# Designing a minibinder against FAD synthase

The starting design is a 93-residue helical minibinder that rests its second and third helices against FAD synthase. The structures and binding effects described here may be plausible, but they all come from computation and none has been measured.

Target: MTNDNPRTVIAQGTFDLLHPGHVHYLEEAAAMGDELYVIVARKSNVDHKKAPICSAAQRRDVVDALEVVDEAILGHEEDIFVPIERIDPDVIALGHDQHHDADAIEDELERRGIDCVVDRASGRESTREDEVLSTRLIIDRILERRDR

Starting design: SRTLREARAAIRKIRRLAAQRRVRRITAKRGLKAANRFAIRLLKRTGGSPEARRLWREFQRLKAQFAKETDYRAFLERLLAEFEAFYERLRAQ

Backbone model:
């Protein structure tokens, strides 16, 4: 018997240099429903993150090609809830390492009349010593190996 | 009508993908994604009308077939036939 109430899920993030942690997050987000949209952030917060290596359009195109992703879109420049309102999801999937923004997001969803729950994906544990599970660590390894 | 226009748009996309010179797994996946989007939107818009539920169930069978598929053009043709049949049933009303 098939589920007659399909659920639309949103995931979001920068998705710069992809690594297995990104794929795990998106696989878990996809498992929360029947359709996965991914909002790719246009830029990072300058105070606490460096600018992404890859352009927003390139990052969106790469995420859009992932098998578990139904559609990747660019985020809004000012209001993170604009694409959320347009998509009208059933679930927002937070990454494992995102702090407790859940209550604030849930409050804003209620204020905007969006009937949506917030859920959190697990983190991917390293299965091999050579795995690099963050964009920052990938960059660090490049600099280490190519800075002669 | 809006539903008929959206169904035609999904059908045109799937047909275009099936007509490509080389149909690979990613080509078929793109057709599957277009069909998925339409079927979900139809279910939500209609509150699960009998026609929307029928399309969704038949589409779930196609999704299960895709996991084991090795002839991606043939898969897209089966997907296309299902959506064309839906479109014709809707037009006949």
């Amino acid at each position: 018997m098939t589920n007659d109430n399909p659920r639309t899920v949103i995931a979001q993030g920068t998705f710069d240099l992809l690594h297995p942690g990104h794929v795990h997050y998106l696989e878990e987000a996809a498992a929360m429903g029947d359709e996965l949209y991914v909002i790719v952030a246009r830029k990072s917060n300058v105070d606490h993150k460096k600018a992404p290596i890859c352009s927003a359009a390139q990052r969106r195109d790469v995420v859009d090609a992932l098998e578990v992703v139904d559609e990747a879109i660019l985020g809004h420049e000012e209001d993170i809830f604009v694409p959320i309102e347009r998509i009208d999801p059933d679930v927002i999937a937070l990454g494992h390492d995102q702090h407790h923004d859940a209550d604030a997001i849930e409050d804003e969803l209620e204020r905007r009349g969006i009937d949506c729950v917030v859920d959190r994906a697990s983190g991917r544990e390293s299965t091999r010593e050579d795995e690099v599970l963050s964009t920052r660590l990938i960059i660090d390894r490049i600099l280490e190996r190519r800075d002669r | 009508s809006r539903t008929l226009r959206e169904a035609r748009a999904a059908i045109r996309k799937i047909r275009r993908l099936a007509a490509q010179r080389r149909v690979r797994r990613i080509t078929a996946k793109r057709g599957l994604k277009a069909a998925n989007r339409f079927a979900i939107r139809l279910l939500k818009r209609t509150g699960g009308s009998p026609e929307a539920r029928r399309l969704w169930r038949e589409f779930q069978r196609l999704k299960a077939q895709f996991a084991k598929e090795t002839d991606y053009r043939a898969f897209l043709e089966r997907l296309l036939a299902e959506f064309e049949a839906f479109y014709e049933r809707l037009r006949a009303q």

Helix 2 lays a row of basic side chains along an acidic surface, with R25, R37 and K44 forming salt bridges to the target's E67, E71 and D90. Its K33 reaches the backbone of the target's loop at L66 and V69. Nearby, the binder's I40, L43 and W56 gather around the target's P6, and helix 3 follows the target's N-terminal loop. Each new design edits the running best, which at first is this one.

## The acidic loop and the P6 patch

The first design combines K33A, L43A, R53H and R57Y. K33 hydrogen-bonds to the target's L66 and V69, L43 rests on P6, R53 lies against D4, and R57 grazes T2. Relative to the running best, these edits make the predicted interaction much weaker. No reliable pose emerges, and no single edit can be blamed.

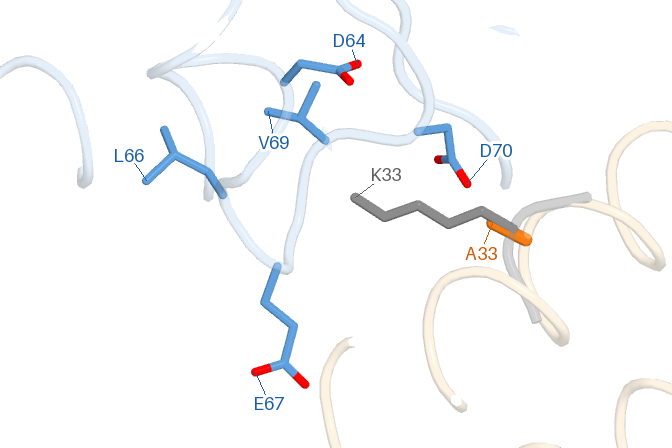
K33A overlaid on the earlier pose near the target's L66, V69 and D70, with the old side chain gray, the new one orange and target residues blue. These views use one predicted model apiece and draw its polar contacts as dashes; the text goes by what most predictions agree on, which may be fewer bonds.

L43V alone shortens a helix 2 side chain that touches the target's P6. In this variant, the modelled bond with the target is stronger, and it becomes the running best. Valine still meets P6, so the contacts don't explain the gain, though a compact side chain may fit the proline ring more comfortably.

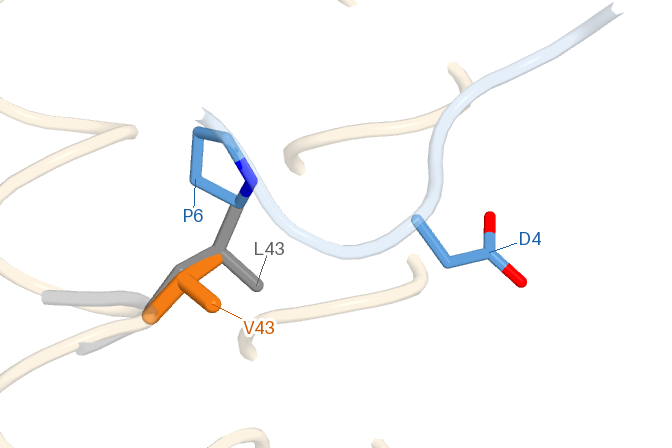
L43V beside the target's D4 and P6.

W56F alters a helix 3 residue that hydrogen-bonds to the backbone of the target's N3 and covers D4, P6 and D34. Were the binder to take it on, the expected result would be a loss of binding. Phenylalanine keeps the packing but lacks tryptophan's ring NH, and the N3 bond disappears. That probably outweighs the new polar contacts made by the binder's K29, R57 and K63.

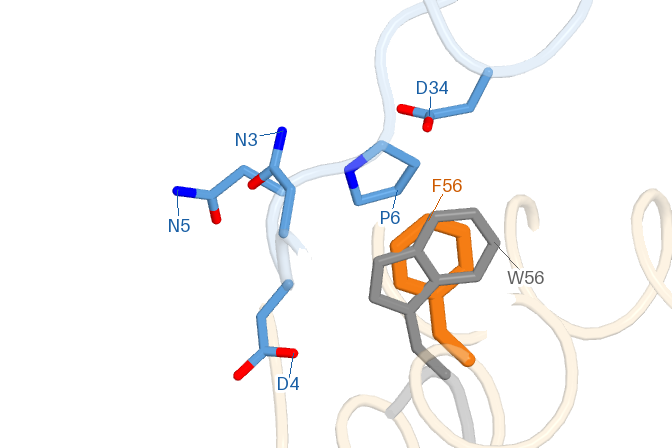
W56F among the target's N3, D4, P6 and D34.

K33D reverses the charge of a lysine that now bonds to the backbone of the target's L66, E67 and V69 and leans on D70. The predicted effect on binding is strongly negative, and the binder has no dependable placement. Aspartate is short, cannot donate hydrogen bonds to backbone carbonyls, and is likely repelled by the acidic neighbors.

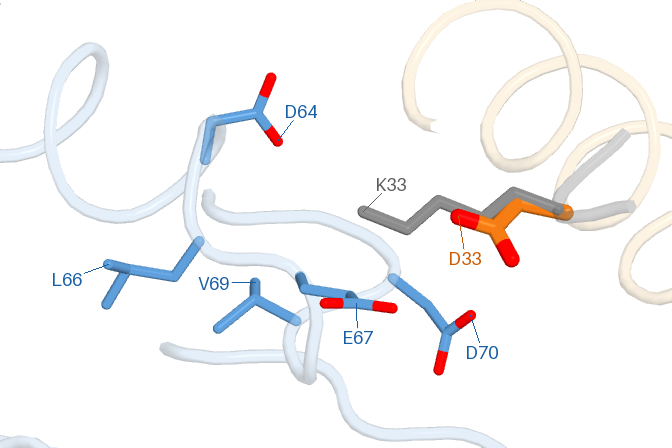
K33D near the target's L66, E67, V69 and D70.

## Around the target's D34 and D90

Next come A10L, N36V, K44Y and Q60K. A10, on helix 1, has no lasting contact. N36 bonds to the backbone of the target's D34, K44 bonds to T8 and pairs with D90, and Q60 skims D34. Calculations indicate that the set strongly disfavors complex formation, leaving the pose uncertain. Losing the polar groups of N36 and K44 is a plausible cause, but neither is isolated here.

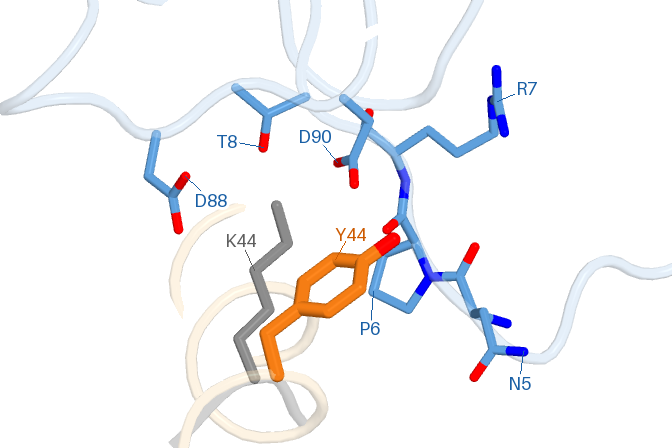
K44Y overlaid on the earlier pose near the target's T8 and D90.

N36K lengthens the helix 2 residue that bonds to the backbone of the target's D34. Relative to the running best, it makes the predicted interaction stronger, and it is carried forward with L43V. Lysine keeps that bond, lies against D34 and adds a salt bridge to D70, while the binder's R57 pairs with the target's D4. Reach and positive charge probably let it serve both aspartates at 34 and 70.

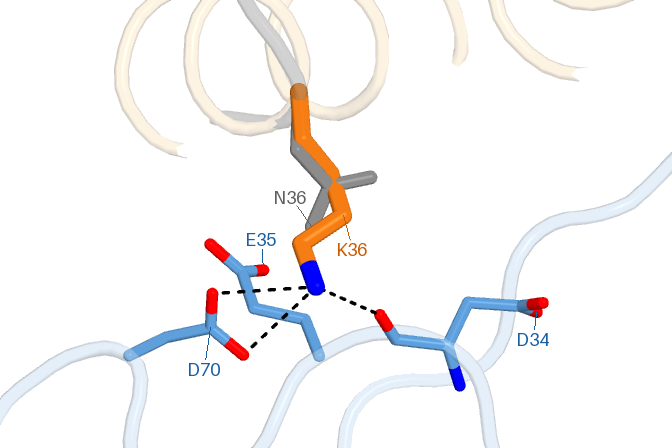
N36K with the target's D34, E35 and D70.

## Helices 2 and 3 and their surroundings

E51L changes a helix 3 residue with no regular target contact. In this variant, the computed bond is about as strong as in the running best, which stays in place. Leucine doesn't engage the target either.

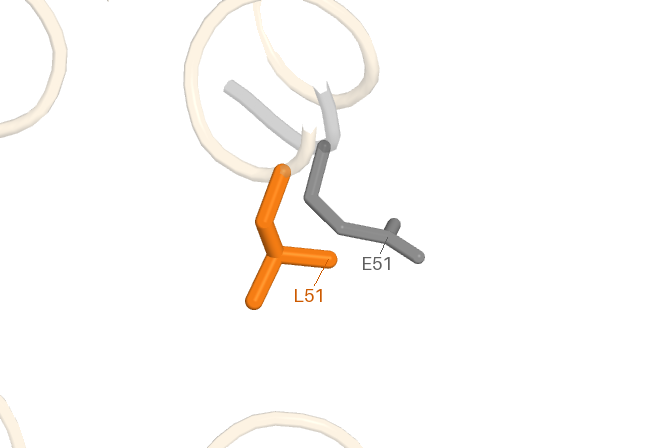
E51L, with no target residue close enough to draw.

K33H, I40F, V43A and Q60L arrive together. K33 bonds to the backbone of the target's E67 and V69, I40 and V43 sit on P6, and Q60 touches T2 and bonds to N3. Adopting them would be expected to bring a large loss of binding. The model finds no convincing pose. Replacing K33 might be enough, although reshaping the P6 patch could contribute.

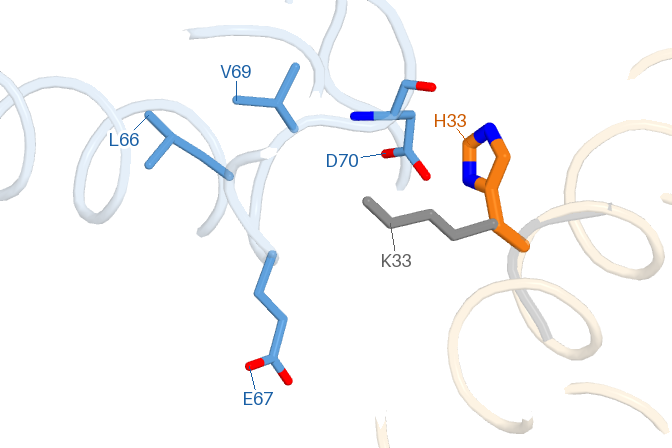
K33H overlaid on the earlier pose by the target's E67, V69 and D70.

Another design makes R25K, R37K, I40L and Q60F. The arginines pair with the target's E67 and E71, I40 touches P6 and E35, and Q60 meets T2 and N3. The modelled effect is strongly negative, with no trustworthy pose. Every charge is preserved, which suggests that shape and reach matter somewhere in this set.

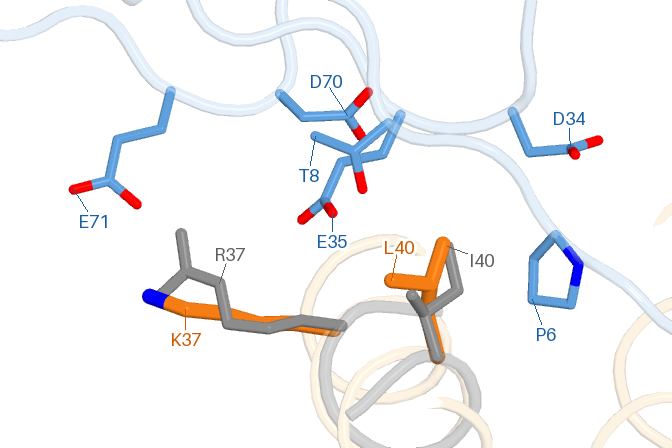
I40L and R37K near the target's P6, E35 and E71.

E77R flips a charge on helix 4, at a position with no steady hold on the target. Calculations indicate that it is roughly neutral toward complex formation, and it is not kept. The arginine finds no partner, and the binder's R57 loses its bridge to the target's D4 at no evident cost. Extra positive charge seems of little use away from the interface.

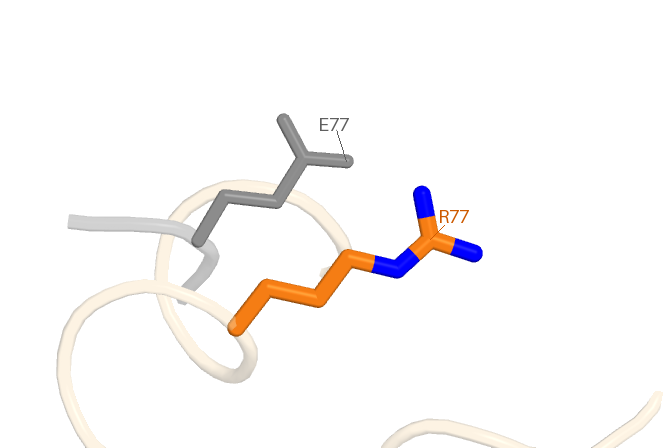
E77R, with no target residue within drawing range.

## The N-terminal loop and the loop at E67

R37K, R53E, W56Q and Q60H come as a group. R37 pairs with the target's E71, R53 brushes D4, W56 covers P6, and both W56 and Q60 bond to N3. Relative to the running best, the predicted interaction is far weaker, and the binder's position is unresolved. Losing the large ring and putting an acid near the target's D4 are both possible causes.

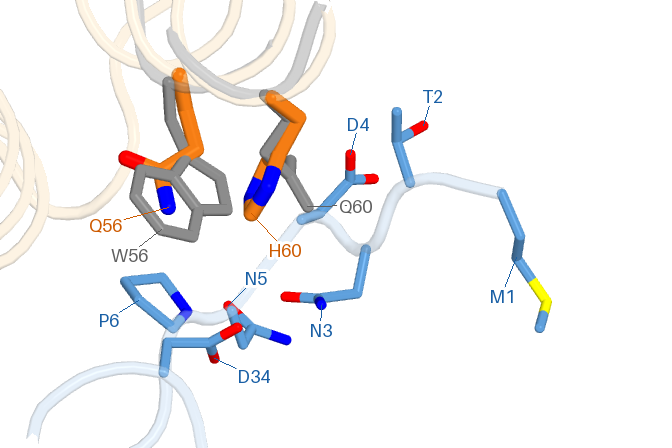
W56Q and Q60H overlaid on the earlier pose along the target's T2, N3, D4 and P6.

W56F returns, now in a binder carrying K36, where tryptophan still bonds to the target's N3 and covers D4, P6 and D34. In this variant, the modelled bond with the target is weaker than in the running best. Again the packing survives and the hydrogen bond goes, supporting a role for the ring NH.

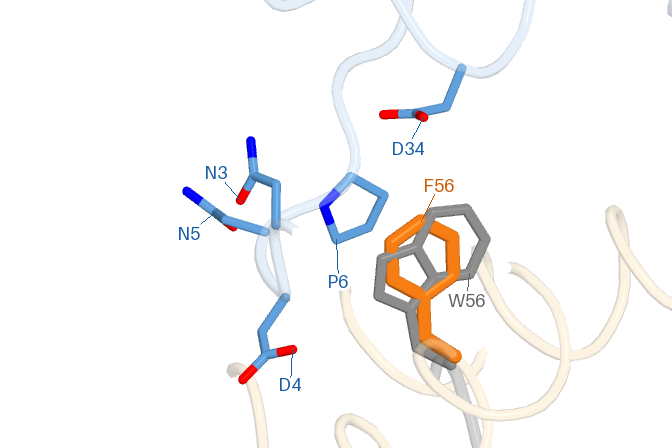
W56F beside the target's N3, D4, P6 and D34.

K33Y puts an aromatic ring where lysine bonds to the backbone of the target's E67 and V69. The expected result of this swap is a steep loss of binding. Tyrosine only grazes E67 and D70, and a new bridge from the binder's K29 to E67 fails to compensate. Since an uncharged replacement also does badly, the loop seems to need lysine's slender, positive tip.

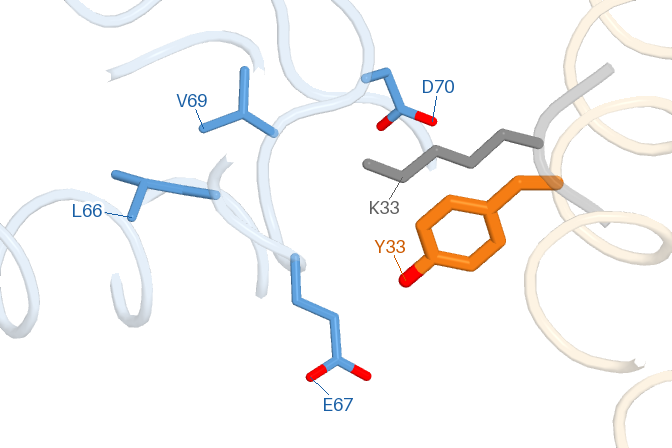
K33Y against the target's L66, E67, V69 and D70.

## The rim of the interface

A10L, K29S, I40V and Q60A are tried together. A10 has no stable contact, K29 lies against the target's E67, I40 touches P6 and E35, and Q60 meets T2 and N3. The predicted effect is about neutral, so the running best stands. V40 keeps its packing, S29 hardly reaches E67, and L10 and A60 stay unengaged, while K36 adds packing against the target's E35 and D70. Q60's contacts look dispensable, unless these changes offset each other.

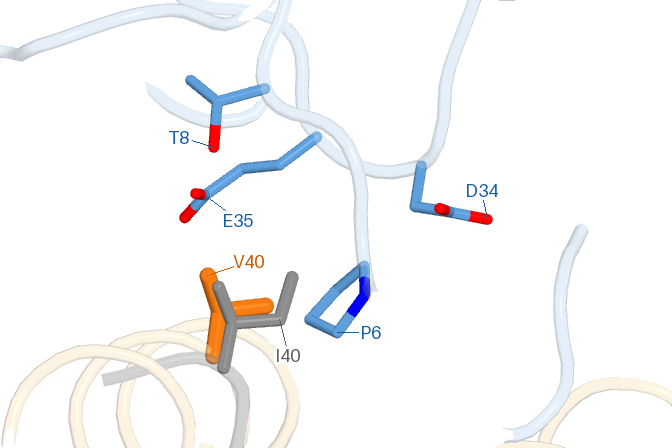
I40V near the target's P6, D34 and E35.

The next design brings R16A on helix 1, R24S in a loop, K29V on helix 2 and A85G on helix 4. Only K29 steadily touches the target, at E67. Calculations indicate that the combination strongly favors complex formation, and all four edits join the running best. V29 still rests on E67 and the others remain out of contact, so the contacts offer no explanation and no one edit earns the credit.

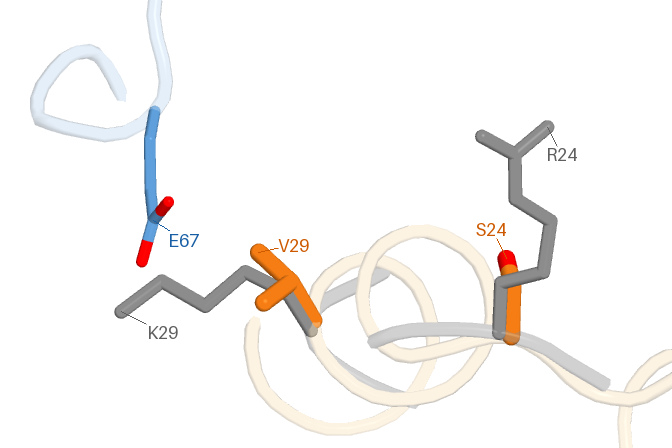
K29V and R24S, shown with the target's E67.

Q60R replaces a glutamine that bonds to the backbone of the target's N3. Relative to the running best, the computed interaction is neither stronger nor weaker, and the edit is left behind. Arginine only skims N3 and D4, another sign that this bond contributes little.

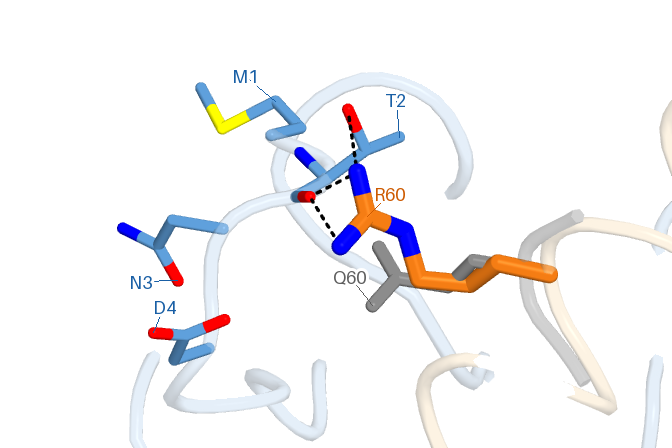
Q60R alongside the target's T2, N3 and D4.

## The polar contacts of helices 2 and 3

R25H, K33S, R53L and Q60S change four polar residues. R25 pairs with the target's E67, K33 bonds to the L66, E67 and V69 backbone, R53 bonds to N5, and Q60 to N3. In this variant, the predicted bond is far weaker than in the running best. Both serines fall out of contact, H25 and L53 barely reach their partners, and W56 loses its N3 bond. The shorter side chains probably cannot span the gap.

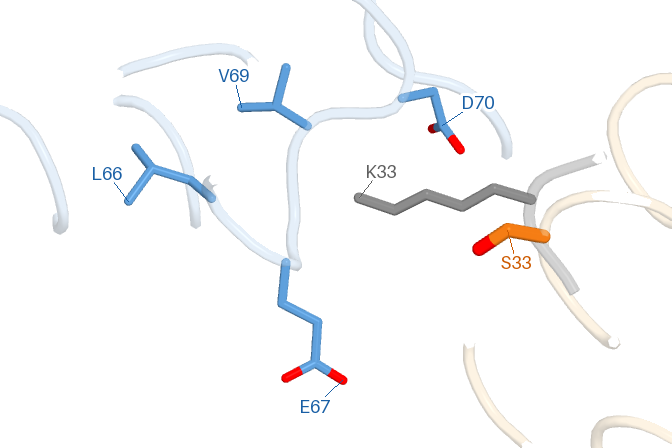
K33S facing the target's L66, E67, V69 and D70.

R25K, K33R and K36R exchange basic residues, alongside Q60L. R25 pairs with the target's E67, K33 holds the adjoining backbone, K36 links D34 and D70, and Q60 bonds to N3. Taking these on would be expected to cost a great deal of binding. R36 keeps its predecessor's contacts, but R33 retains only the V69 bond, K25 loses the salt bridge, and L60 just brushes N3. Lysine and arginine appear not to be interchangeable at 25 or 33, though neither swap is tested alone.

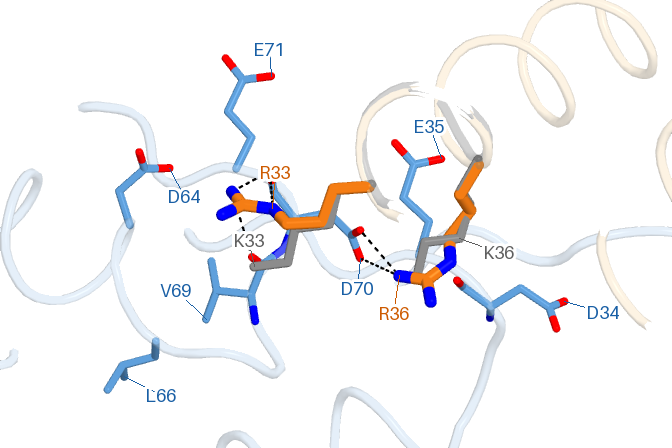
K33R and K36R among the target's D34, L66, V69 and D70.

## What the target asks of a binder

The best design overall carries R16A, R24S, K29V, N36K, L43V and A85G. It has a confidently modelled interface and is predicted to bind far better than the start.

Best design: SRTLREARAAIRKIRALAAQRRVSRITAVRGLKAAKRFAIRLVKRTGGSPEARRLWREFQRLKAQFAKETDYRAFLERLLAEFEGFYERLRAQ

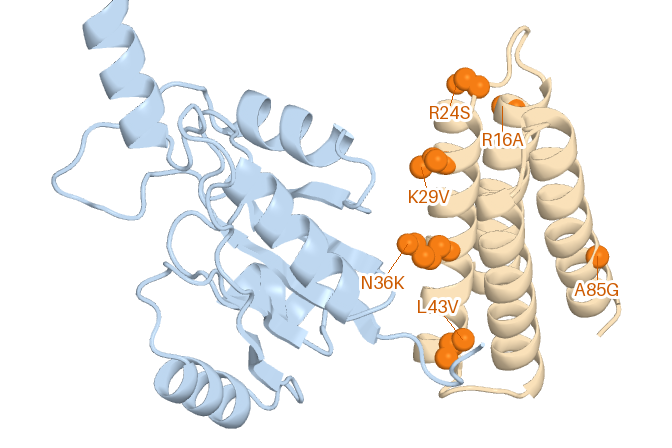
The whole final complex, with the target pale blue, the binder pale orange and side chains that differ from the start as orange spheres.

The predictions favor precisely placed basic residues on the binder's helix 2: lysine at 33 for the target's backbone from L66 to V69, and lysine at 36 for D34 and D70. R25, R37 and K44 supply salt bridges and are worth keeping, although they were only changed in groups.

Around the target's P6, the models prefer valine to leucine at binder position 43, appear to accept isoleucine or valine at 40, and favor tryptophan at 56 for its packing and its bond to N3. Position 60 looks tolerant, and V29 belongs to a favorable set whose cause is unresolved. The predictions argue against replacing K33, trading W56 for phenylalanine, or assuming that any positive side chain can stand in for another.